Substitutions in an antibody Fv modelled against nicotinate-nucleotide adenylyltransferase

The target is a nicotinate-nucleotide adenylyltransferase from Bacteroidota, possibly one domain of a larger protein. The site is formed by helices and adjoining loops, and mixes aromatic with charged side chains.

Target sequence: MIHQNPSKIFRVVVYGPESTGKTTLCQDLAAHYKTQWVPEFARLYLQKKWDKKREVCSIEDLPLIAKGQMELENQLITKANKILFCDTNILVTQIWSETHFDGYCDPIIKQTVDQVHYDFYLLTGIDVPWEQDDLRDRPNDRKNMFKYFHKNLISKDLKFKYIKGSREKRIKTAQTAIDSIFLLDAESERL

Starting Fv: VH: QVQLQQPGAELVRPGASVKLSCKASGYNFTDRQINWFKQRPDQGLEWIGRIFGRIDFGHYNQKFKDKAILTVDRSSSTAYMQLSSLTSEDSAVYYCTRRFFDKDTAGGKFYWGQGTSVTVSS VL: DVVMTQTPLSLPVSLGDQASISCRSSQTLLSSFGMTDLHWYLQKPGQSPKLLIYKVRNRVSGVPDRFSGSGSGTDFTLKISRVEAEDLGVYFCSQTSIFRRTFGGGTKLEIK

In silico complex, binder last:
Amino acid sequence: MIHQNPSKIFRVVVYGPESTGKTTLCQDLAAHYKTQWVPEFARLYLQKKWDKKREVCSIEDLPLIAKGQMELENQLITKANKILFCDTNILVTQIWSETHFDGYCDPIIKQTVDQVHYDFYLLTGIDVPWEQDDLRDRPNDRKNMFKYFHKNLISKDLKFKYIKGSREKRIKTAQTAIDSIFLLDAESERL
Amino acid sequence: QVQLQQPGAELVRPGASVKLSCKASGYNFTDRQINWFKQRPDQGLEWIGRIFGRIDFGHYNQKFKDKAILTVDRSSSTAYMQLSSLTSEDSAVYYCTRRFFDKDTAGGKFYWGQGTSVTVSS
Amino acid sequence: DVVMTQTPLSLPVSLGDQASISCRSSQTLLSSFGMTDLHWYLQKPGQSPKLLIYKVRNRVSGVPDRFSGSGSGTDFTLKISRVEAEDLGVYFCSQTSIFRRTFGGGTKLEIK
């Protein structure tokens, strides 16, 4: 059972293909807004599995990764200051499952995707240079992955902003989009 | 039981287009991808691309990106592949396939359509 | 593009022999989270190809345990510990990334 705790904290997901600078953006935004960010649980989980067992990700790991990611989000949201930045979320896990297991996704993950709430998505572009880390997609495949990530946001009518450019431009674009949302919310509450 | 139904043959003229169908039954169509392969006589299989059932999204082998368009009709549980600007090089058997993961076995059944034989002749 | 090279192209065997088929990729097949999307198929005459092994070593349900896959990086092997008549046909290795599949040229397993 994977459960997102209720909260009034604004949840922003940094969302996109691997090697698109998600973690850096998450860290920079959390520092700017003086709040918490949720690191990607899958990276530590899978590295530990490899180190101990010399085994790669299997289909059974994904529900455990999803649960761990949500538990970390639930812990950190209690310490967040108005906004929580999430380095990936359950939808990213679903997309990863579908792309790696020919469309398959564990029912608990699919059910959780339908039940969770996130307020805004920052879709990271593929203009970040590809890095030679062992656990990432090959560079030629990133364009198609980006299109799939984008299509998922449109299909679910999720609110997002496309993030590209230098590290500085990315954080400015994200700040402008987020601040605009908070300005609109503040004015709505005055009415 | 899972079935992928394809028409047996298509005869087409050079330069024309053809739209091949793959009607799925026996499972929830939106839960799996449909893959398409080309096999010419005495040659190996060439992967053309895949179409996601949940999201109408075609993902193509670069060789075929200007040749094939993959679509789905969820209401009829049917995947389509349109081949354009046909030449003799396009004469082949075209298969749709679907993989089924059984969580209990960590592997799945793999279902193939019967294949559609496309013949391009003047 | 990733090129998949199989050896041998033809493998004559006697029933009961061990068979070993090699597959080499032009690039490493290691992907996200340490996954390696290397698969093995068997196509018997007049039939559709059937997936035998996915992700290097995982047998599809119903595939006999005399089939085993191994390897990493760019070098992969399919072994059949005791060849039976039903094992004859053309074997293909295949790689997928999240965006493409490429097949090897095939290895014909045939009786001497």

All structures and binding effects here are computed estimates, and none has been measured. Numbering is sequential along each chain. Antibody residues are marked HC (heavy chain) or LC (light chain), and unmarked residues belong to the target. Each round is compared with the parent, the best design so far.

At the start, HC CDR2 lies against Glu98 and the helix bearing Tyr148, while HC Arg99 and LC Arg101 form salt bridges with Asp102.

Round 1 introduces HC R32G with LC L30R/F99W, and the variant is predicted to bind tighter than the parent. In CDR3, LC Trp99 keeps the phenylalanine's contacts with Asp141 and Met145, adds Thr99 and Asn144, and hydrogen-bonds to the Asp141 backbone. The larger ring plausibly fills this surface better. HC Gly32 gives up packing on Tyr104, and LC Arg30 only grazes Leu135. The pose also shifts, so no single substitution can be credited. All three are carried forward.

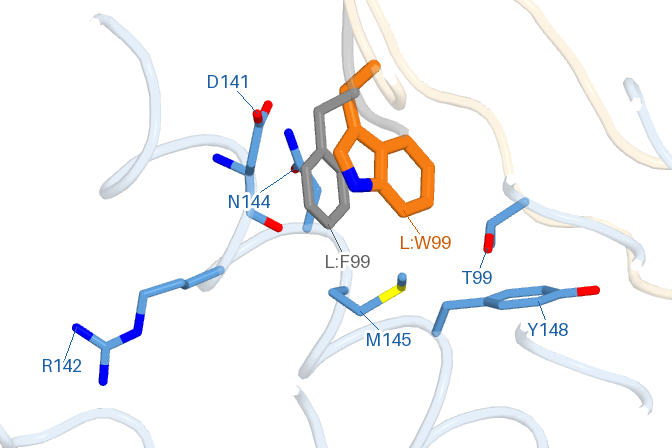
LC F99W beside target Thr99, Asp141, Asn144 and Met145, with the old side chain gray, the new one orange and target residues blue. Dashes in these pictures mark polar contacts in a single prediction; the discussion ignores those that don't recur across predictions.

Round 2 makes HC F101Y with LC G34D/I98P, and modelled binding strength is higher than the parent's. HC Tyr101, in CDR3, holds Ile59 and Tyr104 but loses Phe101 and Asp102. LC Asp34 rests more fully on Val56, while LC Pro98 keeps His100 and releases Thr99. LC Trp99 loses its hydrogen bond. These contacts do not explain the gain, although proline may stiffen its loop. This variant becomes the parent.

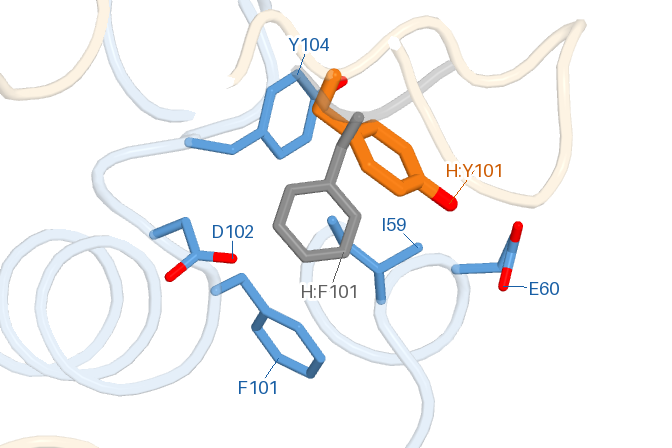
HC F101Y with target Ile59, Phe101, Asp102 and Tyr104.

In round 3, the model suggests that HC G32S leaves affinity about where it was. The CDR1 glycine's backbone hydrogen bond to Gly103 disappears, and serine only brushes Asp102 and Gly103. A new backbone bond from HC Gln33 to Asp102 may compensate. The parent is kept.

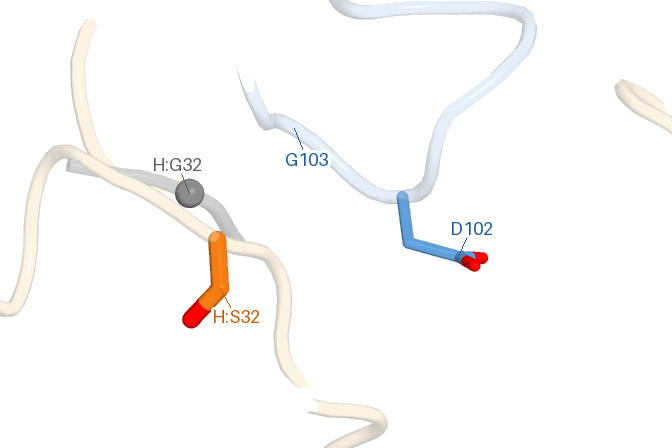
HC G32S with target Asp102 and Gly103.

The round 4 variant, LC S32R/T36N, is predicted to bind tighter than the parent. In CDR1, LC Ser32 merely skims Val56, whereas arginine reaches Glu18 and Glu40 and forms salt bridges. Neither residue at LC 36 makes steady contact. Charge pairing is the likelier explanation, though it is not isolated. HC Gln33 also gains a bond to the Asp102 backbone. Both substitutions are retained.

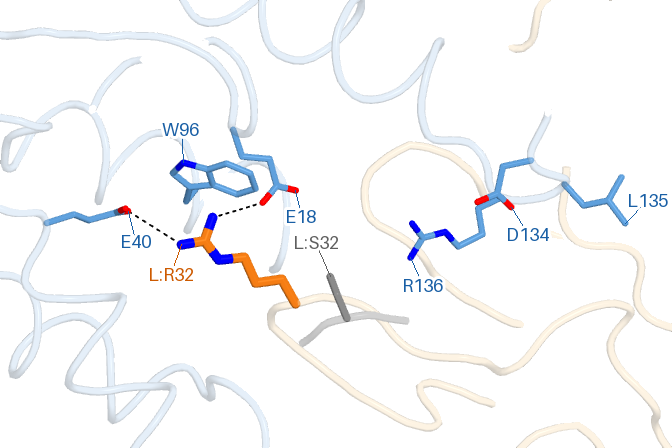
LC S32R with target Glu18, Glu40 and Trp96.

With HC G32N in round 5, computed binding strength is roughly level with the parent's. Asparagine, like glycine, sits at the margin of Asp102 and Gly103. As with serine, the added side chain seems to find little to engage, and glycine stays.

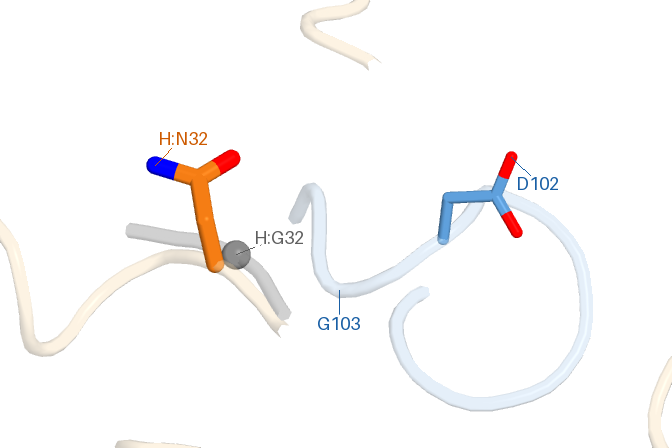
HC G32N with target Asp102 and Gly103.

In round 6, HC F52Y/R54V with LC D34E lowers predicted affinity. HC Phe52 packs against Glu98, Thr99, Gly103 and Tyr148, but tyrosine retains only Tyr148, perhaps because its hydroxyl fits poorly. Valine, short and uncharged, loses the HC Arg54 salt bridge to Glu98, hydrogen bond to Asn152 and packing on Gln94. The HC Asp31 salt bridge to Lys110 also goes. New LC Glu34 contacts with Cys57 and Ser58 apparently cannot offset this, and the parent stands.

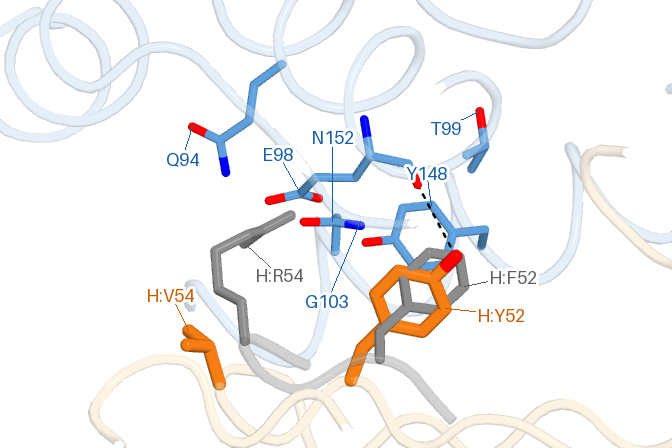
HC F52Y/R54V with target Gln94, Glu98, Thr99, Tyr148 and Asn152.

Round 7 combines HC Y101M/D102E with LC F33A, and variant and parent are expected to bind about equally. HC Met101 still covers Ile59 and Tyr104, suggesting that a flexible nonpolar chain can stand in for the ring. HC Glu102 loses a marginal contact with Ile59. LC Ala33 drops Cys57 and Leu62 but keeps Trp96, His100 and Phe101. None is adopted.

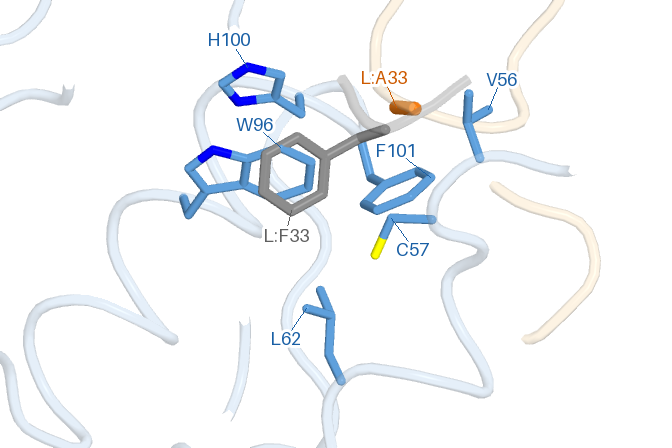
LC F33A with target Cys57, Leu62, Trp96, His100 and Phe101.

For HC I55R/Y101R with LC R32Y in round 8, predicted binding strength is far below the parent's. In the parent, HC Ile55 lies on Tyr148, Lys151 and Asn152, HC Tyr101 covers a largely nonpolar patch, and LC Arg32 pairs with glutamates. The variant cannot be placed reliably on the target, so its contacts are unknown. Lost charge pairing and an arginine near Lys151 are possible causes. It is discarded.

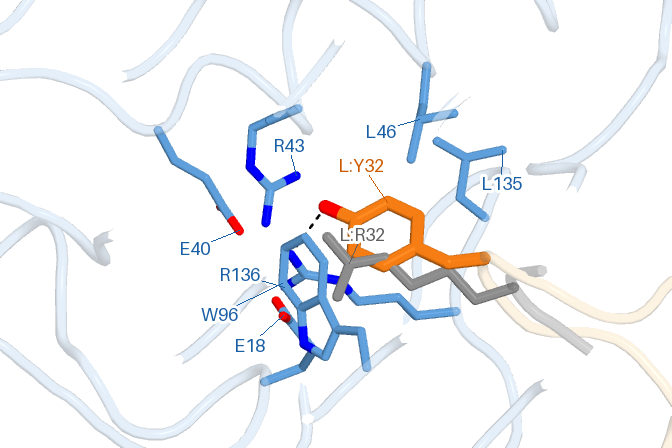
LC R32Y with target Glu18, Glu40 and Trp96.

In round 9, the model suggests that HC I55Q/F57W with LC W99Y leaves affinity much lower. Polar HC Gln55 makes only glancing contact with Tyr148 and Asn152, and HC Trp57 loses the phenylalanine's packing on Lys147. LC Tyr99 gains Tyr148 but gives up Thr99 and Asp141. Poorer packing along the Tyr148 helix probably underlies the drop, and the parent is kept.

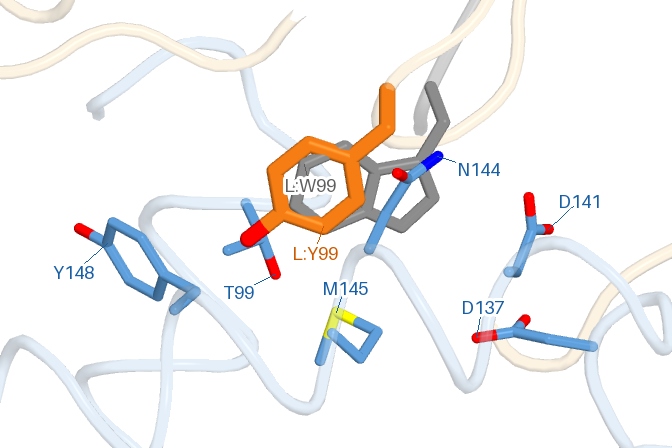
LC W99Y with target Thr99, Asp141, Asn144, Met145 and Tyr148.

The round 10 variant, LC R30K/S31Y, is predicted to bind much like the parent. Neither basic residue at LC 30 holds the target. LC Tyr31 trades light contacts with Val56 and His100 for packing on Arg138, while LC Phe33 loses Phe101. The exchange appears even and is not carried forward.

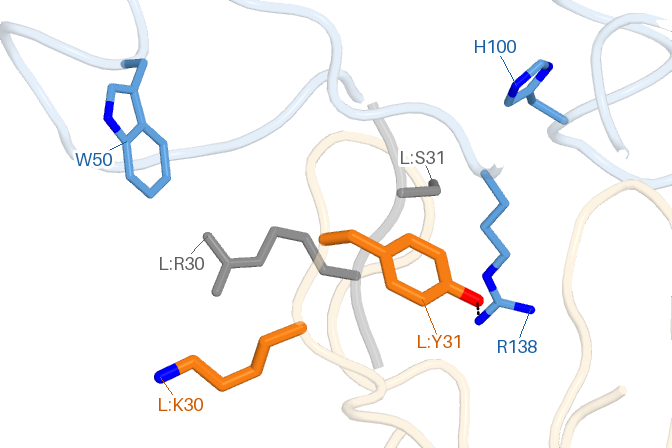
LC R30K/S31Y with target Trp50, His100 and Arg138.

With HC Q33A/F52T and LC S31N in round 11, modelled binding strength falls below the parent's. HC Thr52 retains only a trace of the ring's packing, at Tyr148. HC Ala33 loses the glutamine's side-chain contacts with Asp102 but bonds to it through the backbone. HC Asn35 gains a hydrogen bond to Asp102, while HC Arg99 loses its salt bridge there. LC Asn31 stays peripheral, near His100. The parent remains.

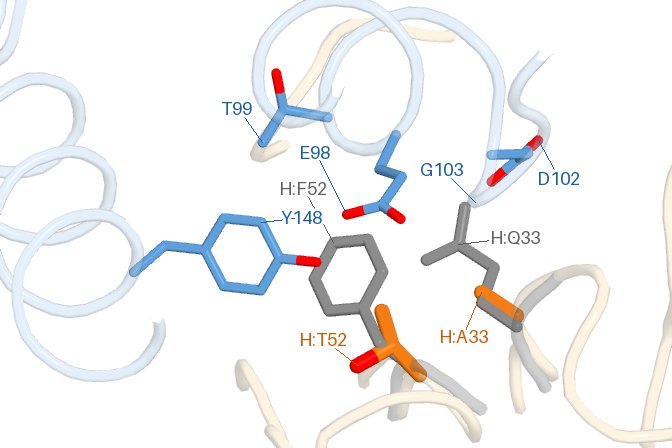
HC Q33A/F52T with target Glu98, Thr99, Asp102, Gly103 and Tyr148.

In round 12, HC I55H/H59E leaves computed affinity lower than before. HC His55 keeps Tyr148 and Lys151 but not Asn152. HC Glu59 still touches Asn144, without the histidine's hydrogen bond. Either loss could loosen CDR2 on this helix, and both substitutions are dropped.

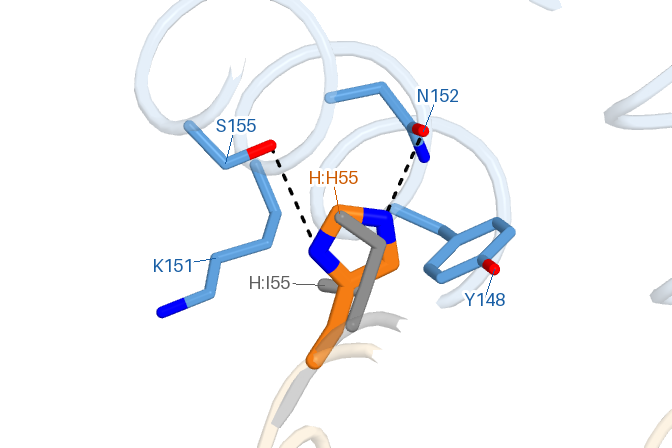
HC I55H with target Tyr148, Lys151 and Asn152.

Round 13 tests HC R54V/Y101R with LC R32D, and the variant is predicted to bind more weakly. HC Arg101 gains a salt bridge to Asp102 but leaves Tyr104. HC Val54 again forfeits the bonds to Glu98 and Asn152, and LC Asp32 cannot pair with the like-charged Glu18 and Glu40. These losses seem to outweigh the new pairing, so the parent is unchanged.

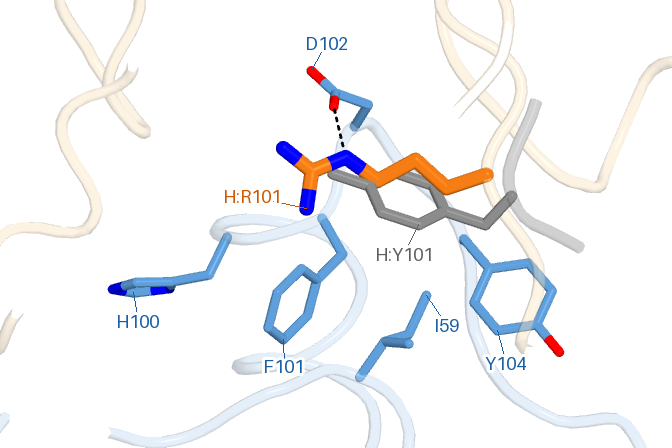
HC Y101R with target Ile59, Phe101, Asp102 and Tyr104.

For HC Q33A alone in round 14, predicted binding strength is higher than the parent's. Alanine replaces the glutamine's side-chain contacts with a backbone hydrogen bond to Asp102. That aspartate gains a hydrogen bond from HC Asn35 and a salt bridge with HC Arg50, so the smaller residue may make room for better partners. The result also points to HC F52T as the likelier liability in round 11. This variant becomes the parent.

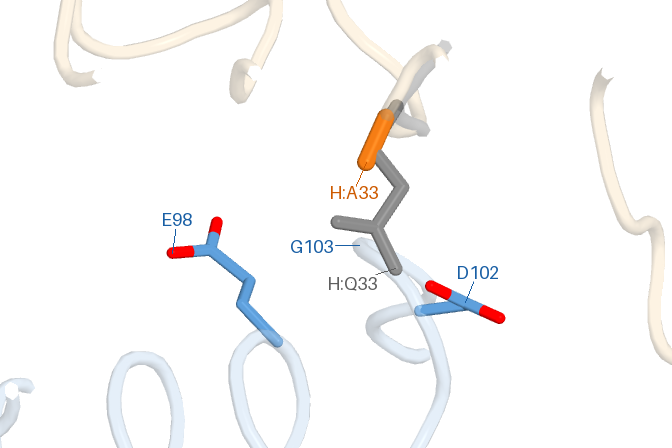
HC Q33A with target Glu98, Asp102 and Gly103.

In round 15, the model suggests that HC I55L leaves affinity essentially unchanged. Leucine covers Tyr148, Lys151 and Asn152 as isoleucine does, and adds a backbone hydrogen bond to Lys151. Either branched nonpolar side chain appears to suit this surface. Isoleucine is retained.

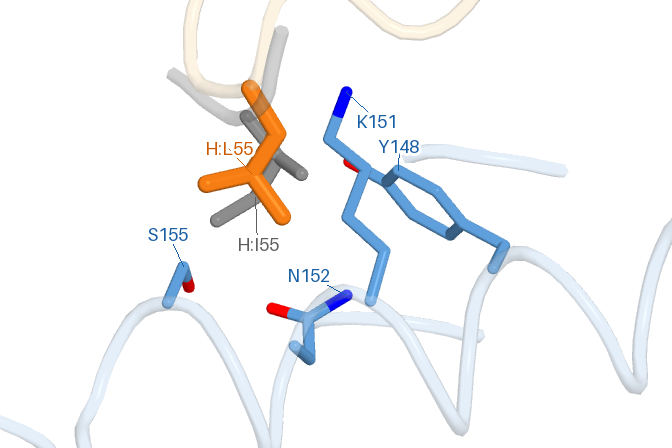
HC I55L with target Tyr148, Lys151 and Asn152.

The round 16 variant, HC R54I with LC Q27Y/W99R, is predicted to bind far more weakly. HC Ile54 abandons Gln94, Glu98 and Asn152 and only grazes Tyr148. LC Arg99 hydrogen-bonds to His100 but keeps only Met145 of the tryptophan's partners. LC Tyr27 newly reaches Arg136, which apparently cannot repay these losses. The parent is kept.

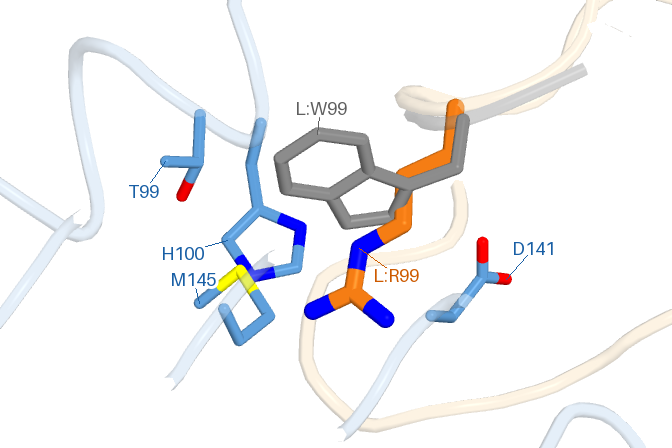
LC W99R, with the old binder laid onto the new pose, beside target Thr99, His100, Asp141 and Met145.

The best design is the round 14 variant, carrying HC R32G/Q33A/F101Y and LC L30R/S32R/G34D/T36N/I98P/F99W. Its interface is modelled with confidence, and its predicted binding is far stronger than that of the starting Fv.

Final Fv: VH: QVQLQQPGAELVRPGASVKLSCKASGYNFTDGAINWFKQRPDQGLEWIGRIFGRIDFGHYNQKFKDKAILTVDRSSSTAYMQLSSLTSEDSAVYYCTRRFYDKDTAGGKFYWGQGTSVTVSS VL: DVVMTQTPLSLPVSLGDQASISCRSSQTLRSRFDMNDLHWYLQKPGQSPKLLIYKVRNRVSGVPDRFSGSGSGTDFTLKISRVEAEDLGVYFCSQTSPWRRTFGGGTKLEIK

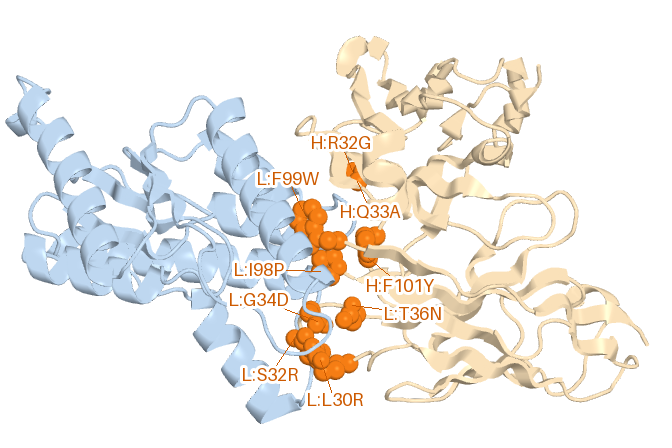
The whole final complex, with the target pale blue, the binder pale orange and side chains that differ from the start as orange spheres.

The predictions favor surrounding Asp102 with HC Arg50, HC Arg99, LC Arg101 and HC Asn35, with a small alanine at HC 33. They also favor HC Arg54 at Glu98, despite nearby Lys156. The other salt bridges join HC Asp31 to Lys110 and LC Arg100 to Asp141. Arginine at LC 32 arrives with a predicted gain, but its glutamate pairings are not seen in the final model and are less certain.

For packing, the predictions favor phenylalanine at HC 52 and HC 57 and isoleucine or leucine at HC 55, all around Tyr148. They favor tryptophan at LC 99 over Asp141, Asn144 and Met145, and tyrosine or possibly methionine at HC 101 against Ile59 and Tyr104. HC 32 and LC 30 appear tolerant of the few alternatives tried. The changes to avoid are aliphatic residues at HC 54, polar or charged residues at HC 55, arginine at HC 101, and replacement of HC Phe52 or LC Trp99. Each of these occurs only alongside other substitutions, so its individual cost remains an inference.